# Design review of a minibinder against an Acinetobacter DUF4143 protein

The target was a DUF4143 domain-containing protein from Acinetobacter, or possibly one domain of it. Its site combined an arginine-rich helical face with neighbouring loops.

Target sequence: MKTIEELGILFSSHKYRFYNEKDLQLAIEQMFIANEIPYEREVRLSNKDIIDFTVELDVGKVGVELKIDGARNALLRQINRYLSHDSIKALYVVGTPYWVNNIPIQLNNKFIYRHRILVGVF

Starting binder, 63 residues: NNIMTNEEFFQVLYEEAMDQIRKKARGDLKKTRAIVADALSDAQRAFGDGFTEEQRWALLGLI

Predicted complex (target, then binder):
């Protein structure tokens, strides 16, 4: 069973080619499959909230949310909702917006991990 | 900063609610109440027993 740190290395060691968020979801899913990471897609946490993935890691169930656009504060509200569920131990945000690395490392007494994808224009 | 305080996150909820009222409700009282209700729910979820009367009144004051 992988650690959060091993997952972070896997995010950073792959090149993702995508045109929209759905393509990115497919690319991330392929990485999970290739690395034998147990996961679920489009997991409903409430009537209004579906998280892109959950993965089983050494710490337990970790949410994974992908972003290619949107606003930081809107995502923070979304994170608060996800982390309010006892089954979710932590959250990993993976995305292209410049503010992904400016998301706080903790909310709701749970850790938030961030990986900014640098697309081919830099 | 790496860790967001309860006060800082309350400010996020408050500013998001104001922005939604301005952009989405645009004077519609029913939509304004719905936006504030969602913000109250998020604050309760985030703060639990730490959700103060002052914070609750601030959100209700947006109506």

At the start, the binder's N-terminal loop lay against the target loop around Ile105. Its first helix covered target Asn73, Leu76, Arg77 and Asn80, while its second faced target Lys48, Arg77, Arg81 and Ser84.

All structures and binding outcomes here were computed, and none was measured. Each trial made one or more replacements in the running best, initially the starting binder, and was compared with it.

## The second helix and the N-terminal loop

Trial 1 changed glutamate 15 to tyrosine, aspartate 38 to leucine and arginine 45 to tryptophan, after which predicted binding was reduced. Binder Asp38 had formed a salt bridge with target Lys48, which leucine could not supply. The variant had no reliable pose, however, so the fault could not be assigned to one replacement.

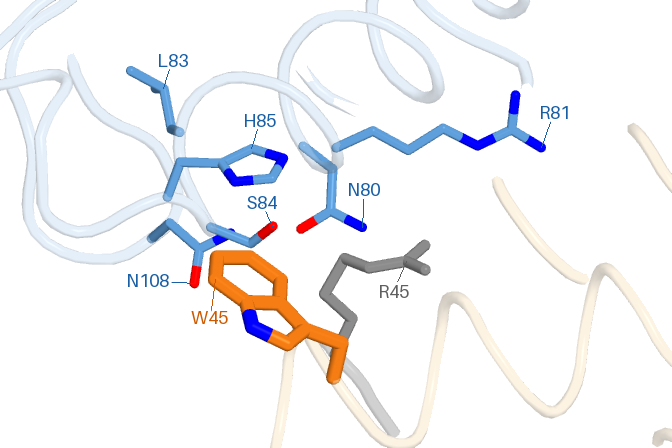
Arginine 45 (gray) to tryptophan (orange), overlaid on the earlier pose, with target residues including Arg81, Ser84 and Asn108 in blue. These views use one predicted model apiece and draw its polar contacts as dashes; the description keeps to bonds found in a majority of the models.

Trial 2 changed aspartate 42 to leucine, leaving the running best the better predicted binder. Binder Asp42 had bridged target Arg77 and Arg81 and made a backbone hydrogen bond to target Asn80. The variant could not be placed with confidence, plausibly because leucine left two arginines without a negative partner.

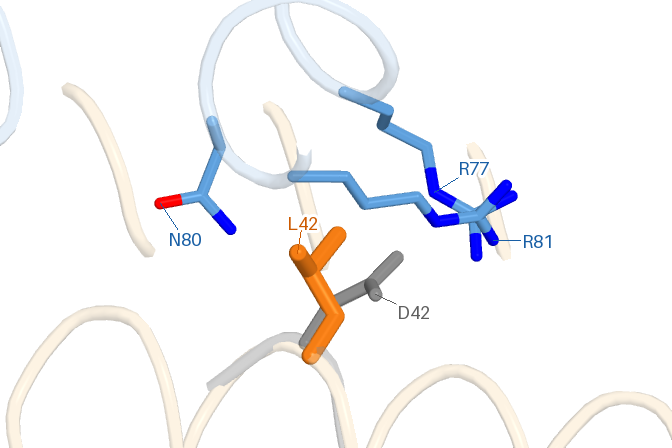
Aspartate 42 to leucine, overlaid on the earlier pose beside target Arg77, Asn80 and Arg81.

Trial 3 changed asparagine 1 to phenylalanine, phenylalanine 9 to asparagine and arginine 45 to glutamate, and the variant was modelled as a weaker binder. Its pose was uncertain. Binder Phe9 had rested against target Leu76, Asn80 and Leu107, a largely nonpolar patch that asparagine would probably cover poorly, though the other replacements may also have mattered.

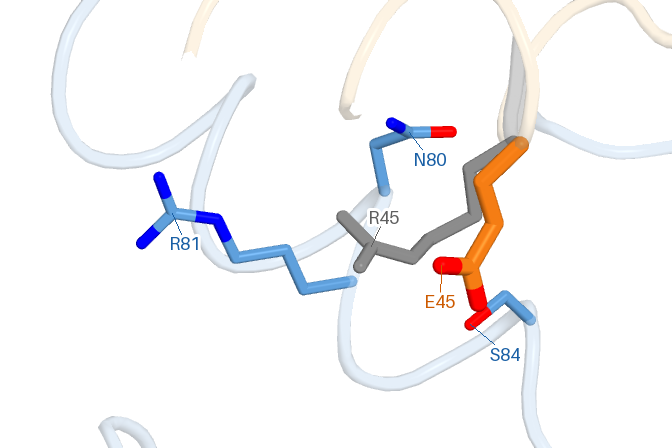
Arginine 45 to glutamate, overlaid on the earlier pose beside target Asn80, Arg81 and Ser84.

In trial 4, the predicted affinity conferred by isoleucine 3 to glutamate roughly equalled that of the running best, which was retained. Binder Ile3 had leaned on target Ile105, whereas glutamate only grazed target Gln106. Binder Glu16 also exchanged its packing against target Arg77 for a hydrogen bond to the backbone of target Ala74. A hydrophobic side chain at position 3 appeared dispensable.

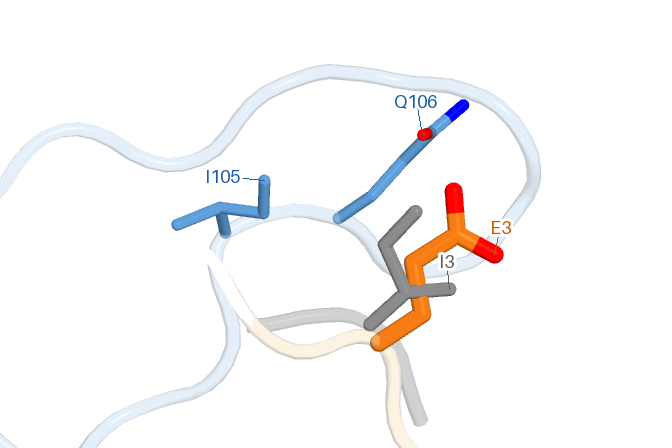
Isoleucine 3 to glutamate, with target Ile105 and Gln106.

Trial 5 changed isoleucine 3 to glutamine, phenylalanine 9 to leucine and aspartate 42 to glutamine, and predicted binding fell. No dependable pose emerged. The binder had given up both the aromatic ring beside target Leu76 and the charge between target Arg77 and Arg81, either of which could have been costly.

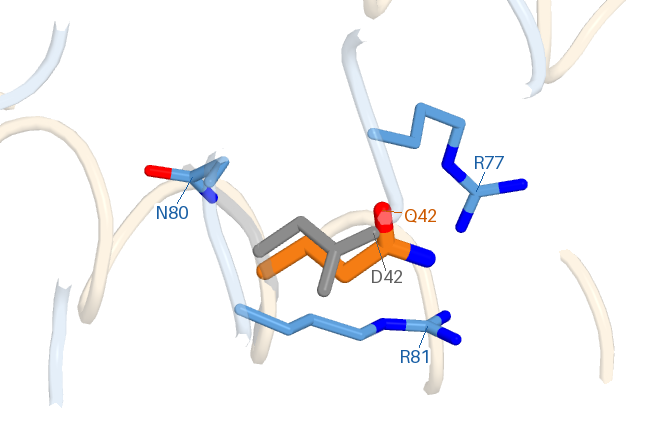
Aspartate 42 to glutamine, overlaid on the earlier pose beside target Arg77, Asn80 and Arg81.

## The first helix and target Arg77

Trial 6 changed glutamate 16 to aspartate, and the variant was predicted to outperform the running best by a wide margin. It was carried forward. Binder Glu16 had lain against target Asn73 and Arg77; aspartate kept those contacts, added target Ala74 and formed a salt bridge with Arg77. Removing one methylene apparently put the same charge in a better position. Binder Phe9 also reached target Arg77, binder Asp42 lost its hydrogen bond to target Asn80, and binder Arg45 no longer held its positive charge close to target Arg81.

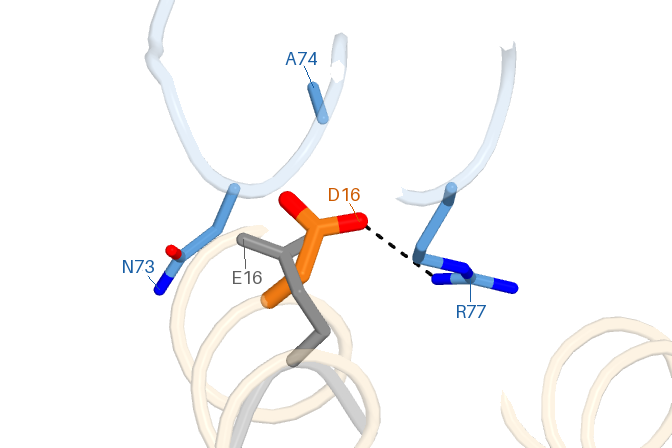
Glutamate 16 to aspartate, with target Asn73, Ala74 and Arg77.

Trial 7 changed aspartate 16 to leucine, giving a much weaker binder in the model. Leucine still touched target Ala74 and Arg77 but could not form the salt bridge. That arginine gained a hydrogen bond from binder Gln20, yet lost its packing with binder Phe9 and Leu13 and its salt bridge to binder Asp42. The aspartate may have held it in place for several partners.

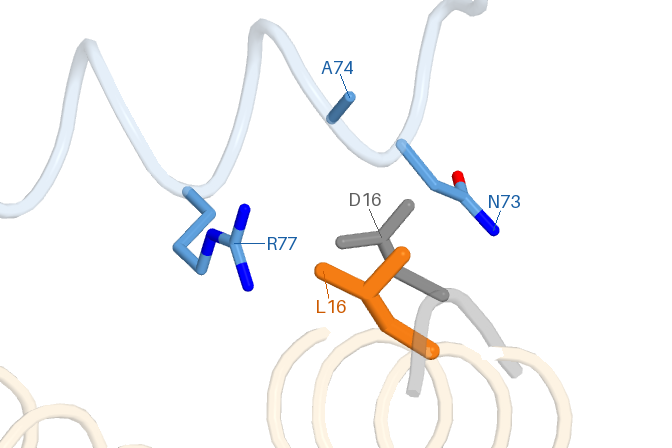
Aspartate 16 to leucine, with target Asn73, Ala74 and Arg77.

In trial 8, the computed affinity conferred by leucine 13 to isoleucine exceeded that of the running best, and the replacement was kept. Both side chains lay against target Arg77, whose aliphatic stem can accept nonpolar neighbours. Elsewhere, a salt bridge between binder Arg45 and target Asp49 disappeared. These contacts did not explain the gain.

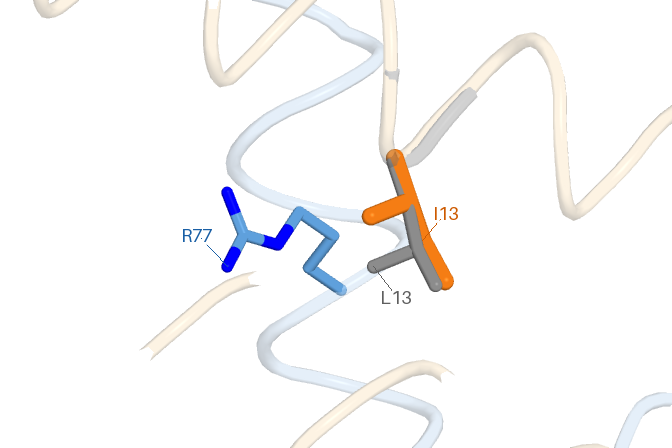
Leucine 13 to isoleucine, with target Arg77.

## The patch around target Leu76 and the arginine pair

Trial 9 changed phenylalanine 9 to valine, aspartate 16 to asparagine and aspartate 42 to asparagine, after which predicted binding was sharply reduced. The variant had no trustworthy pose. Asparagine preserved aspartate's size but not the charge needed for salt bridges with target Arg77 and Arg81, and valine offered less surface to target Leu76. Their effects could not be separated.

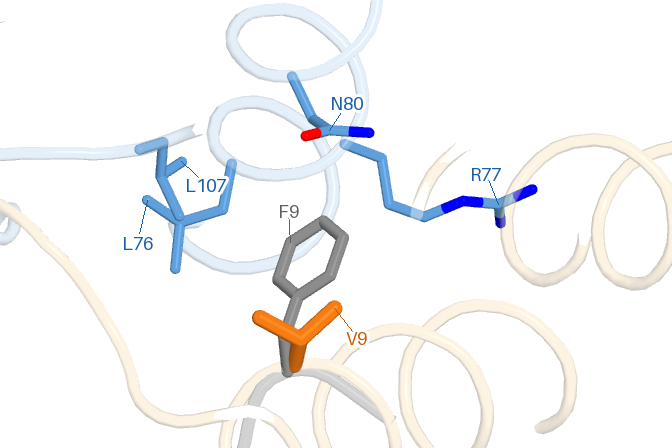
Phenylalanine 9 to valine, overlaid on the earlier pose beside target Leu76, Arg77, Asn80 and Leu107.

Trial 10 changed phenylalanine 9 to tryptophan, aspartate 42 to glutamine and arginine 45 to tyrosine, leaving the running best by far the better predicted binder. Placement was again uncertain. Losing the acid beside target Arg77 and Arg81 was one possible cause, and crowding by the new rings near target Asn80 and Ser84 was another.

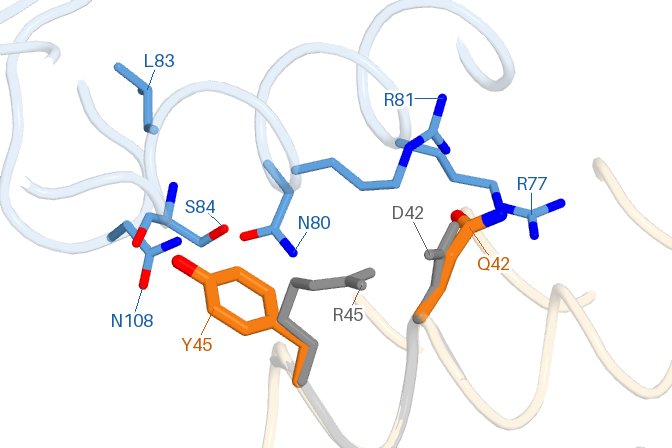
Arginine 45 to tyrosine and aspartate 42 to glutamine, overlaid on the earlier pose near target Arg77, Asn80, Arg81 and Ser84.

Trial 11 changed asparagine 1 to glutamine, valine 12 to alanine and aspartate 42 to glutamate, and the variant was modelled as a far weaker binder. Binder position 1 lost a hydrogen bond to target Arg114, and position 12 no longer reached target Leu76. Glutamate merely brushed target Arg77 and Arg81, suggesting that length mattered alongside charge. Binder Arg45 lost its packing too. New links from binder Glu15 to target Asn73 and binder Asp38 to target Arg77 did not compensate.

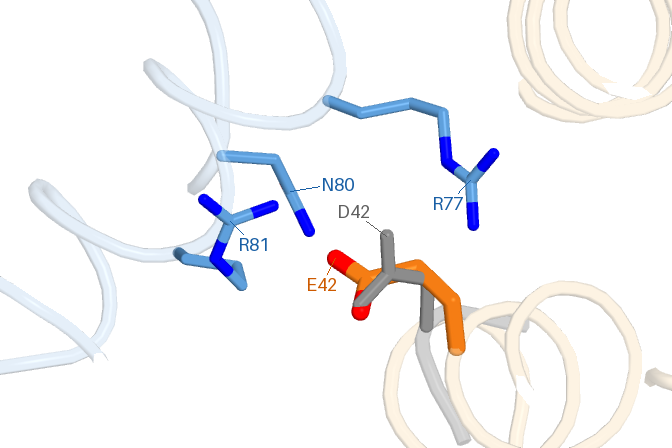
Aspartate 42 to glutamate, with target Arg77, Asn80 and Arg81.

## The target loops around Lys48 and Ile105

In trial 12, the predicted affinity conferred by isoleucine 3 to tyrosine, methionine 4 to tryptophan and arginine 45 to glutamine trailed far behind that of the running best. Tyrosine kept the contact with target Gln106, and tryptophan those with target Leu76 and Pro104. Glutamine traded packing against target Arg81 and Ser84 for a hydrogen bond to that serine. Target Lys48 switched its salt bridge from binder Asp38 to binder Asp42. No contact clearly accounted for so large a drop.

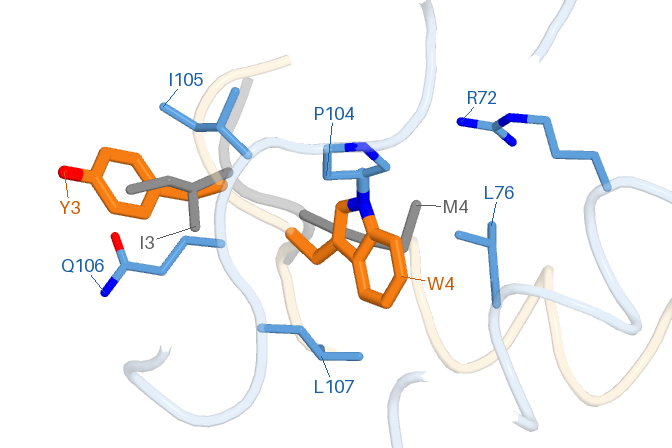
Methionine 4 to tryptophan and isoleucine 3 to tyrosine, near target Leu76, Pro104, Ile105 and Gln106.

Trial 13 changed aspartate 38 to asparagine, alanine 39 to tyrosine and aspartate 42 to tyrosine, and computed binding fell steeply. No reliable pose was obtained. The binder's second helix had lost the acids that paired with target Lys48, Arg77 and Arg81 and gained two bulky rings, probably a poor match for this positive surface.

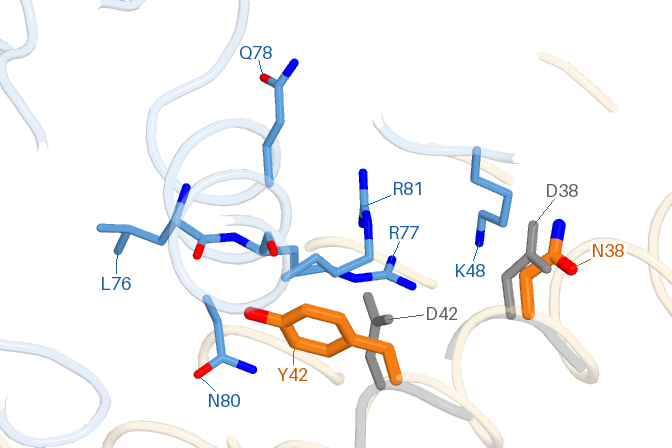
Aspartate 42 to tyrosine and aspartate 38 to asparagine, overlaid on the earlier pose near target Lys48, Arg77 and Arg81.

Trial 14 changed isoleucine 3 to leucine, glutamine 20 to glutamate and aspartate 38 to asparagine, and the running best remained the better predicted binder. Leucine reached target Ile105 as well as Gln106, and glutamate turned a faint contact with target Arg77 into a salt bridge. Asparagine reduced the salt bridge with target Lys48 to a hydrogen bond, which may have outweighed those additions.

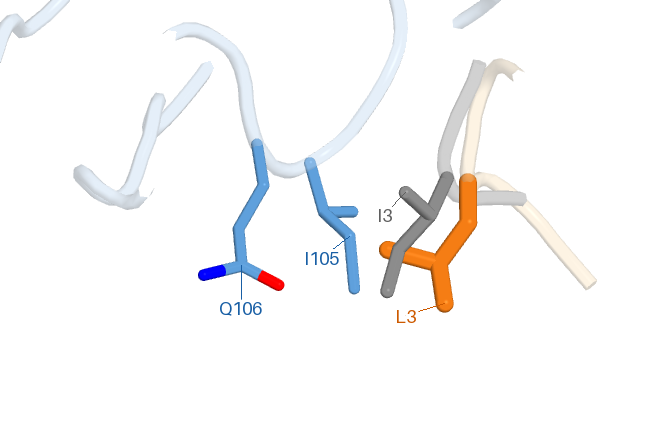
Isoleucine 3 to leucine, with target Ile105 and Gln106.

Trial 15 changed asparagine 2 to phenylalanine, glutamate 15 to aspartate and arginine 45 to isoleucine, producing a stronger modelled binder that became the running best. Binder Asn2 had only skimmed the target loop; phenylalanine lay across target Asn102, Ile103 and Pro104, with a hydrogen bond between its backbone and that of target Ile105. Binder Ile3 regained that isoleucine too. Binder position 15 stayed marginal beside target Asn73, while position 45 loosened its contact with target Arg81 and Ser84. The ring's added coverage was a plausible cause, though it was never tested alone.

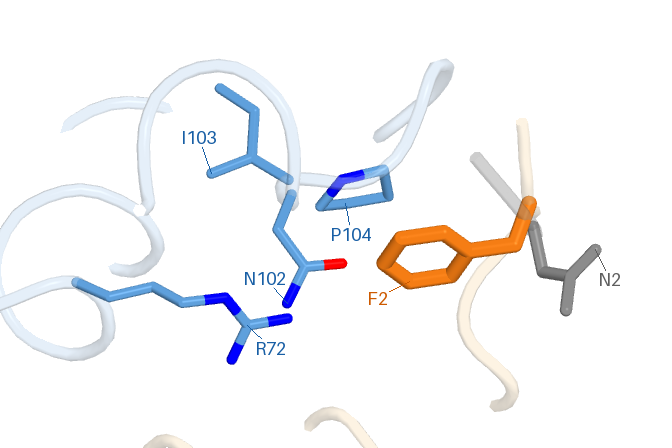
Asparagine 2 to phenylalanine, with target Arg72, Asn102, Ile103 and Pro104.

## The target helix from Ala74 to Ser84

In trial 16, the expected affinity conferred by isoleucine 45 to leucine about equalled that of the running best, so isoleucine stayed. Leucine settled against target Arg81 and Ser84, which isoleucine had scarcely reached. Closer nonpolar contact here seemed to add little.

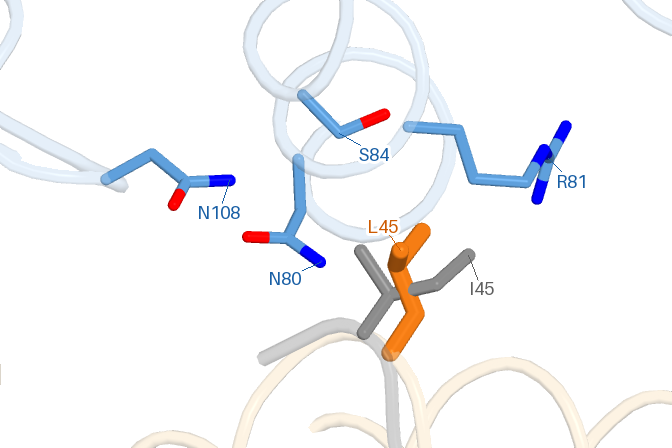
Isoleucine 45 to leucine, with target Asn80, Arg81, Ser84 and Asn108.

Trial 17 changed glutamine 20 to tryptophan, after which predicted binding was essentially unchanged. Glutamine had grazed target Arg77, and tryptophan only grazed target Ala74 and Arg77, so the large ring probably buried little surface. Binder Asp42 regained its backbone hydrogen bond to target Asn80, but the replacement was not kept.

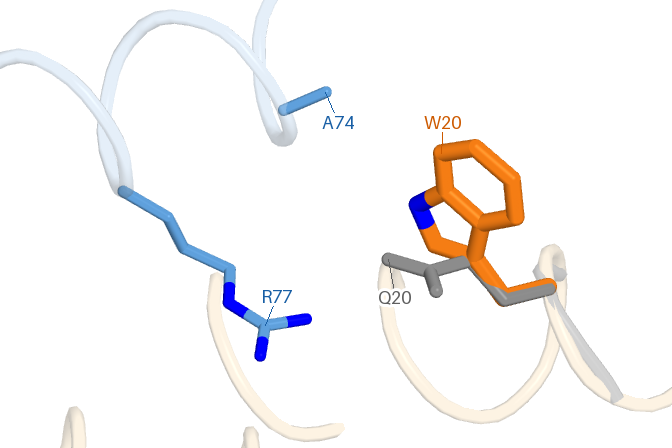
Glutamine 20 to tryptophan, with target Ala74 and Arg77.

Trial 18 changed alanine 39 to tyrosine, leaving the running best much the better predicted binder. Alanine had hardly met target Arg77, whereas tyrosine pressed against it and formed a hydrogen bond. However, binder Ile13 lost its packing with that arginine, and binder Asp16 its packing with target Ala74 and Arg77. The ring seemed to displace more valuable contacts than it made.

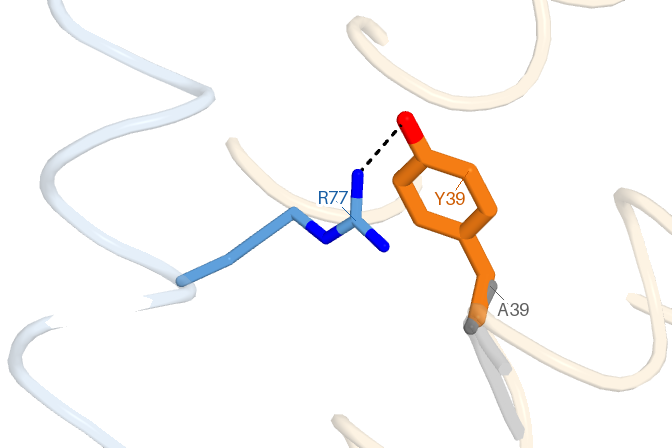
Alanine 39 to tyrosine, with target Arg77.

## The whole interface

The overall best came from trial 15 and was predicted to bind far better than the start. It carried asparagine 2 to phenylalanine, leucine 13 to isoleucine, glutamate 15 to aspartate, glutamate 16 to aspartate and arginine 45 to isoleucine.

Final sequence: NFIMTNEEFFQVIYDDAMDQIRKKARGDLKKTRAIVADALSDAQIAFGDGFTEEQRWALLGLI

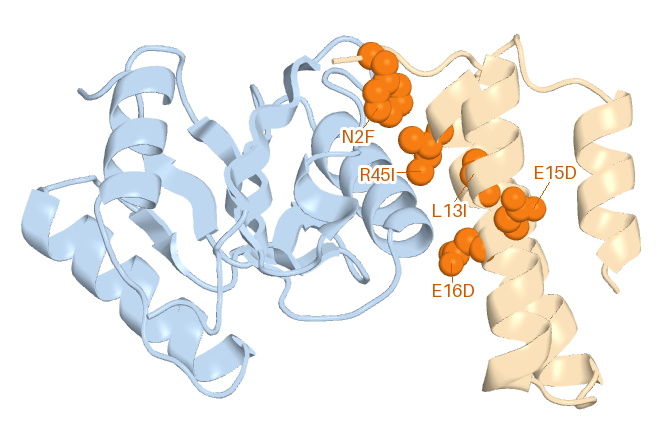
The final complex, with the target pale blue, the binder pale orange and side chains that differ from the start as orange spheres.

The predictions favored short acids facing the target's positive charges: binder Asp16 at target Arg77, binder Asp42 between target Arg77 and Arg81, and, on evidence from combined replacements only, binder Asp38 at target Lys48. Around these they favored nonpolar cover, with binder Ile13 on target Arg77, binder Met4, Phe9 and Val12 around target Leu76, and binder Phe2 on the loop at target Pro104. Of these nonpolar choices, only Ile13 was tested alone.

Binder positions 3, 20 and 45 each tolerated a single replacement without predicted gain. The predictions argued against neutralizing or lengthening the aspartates at 16 and 42, less directly against replacing Phe9, and against a bulky ring at 39, where alanine appeared to leave room for target Arg77 to meet the binder's first helix.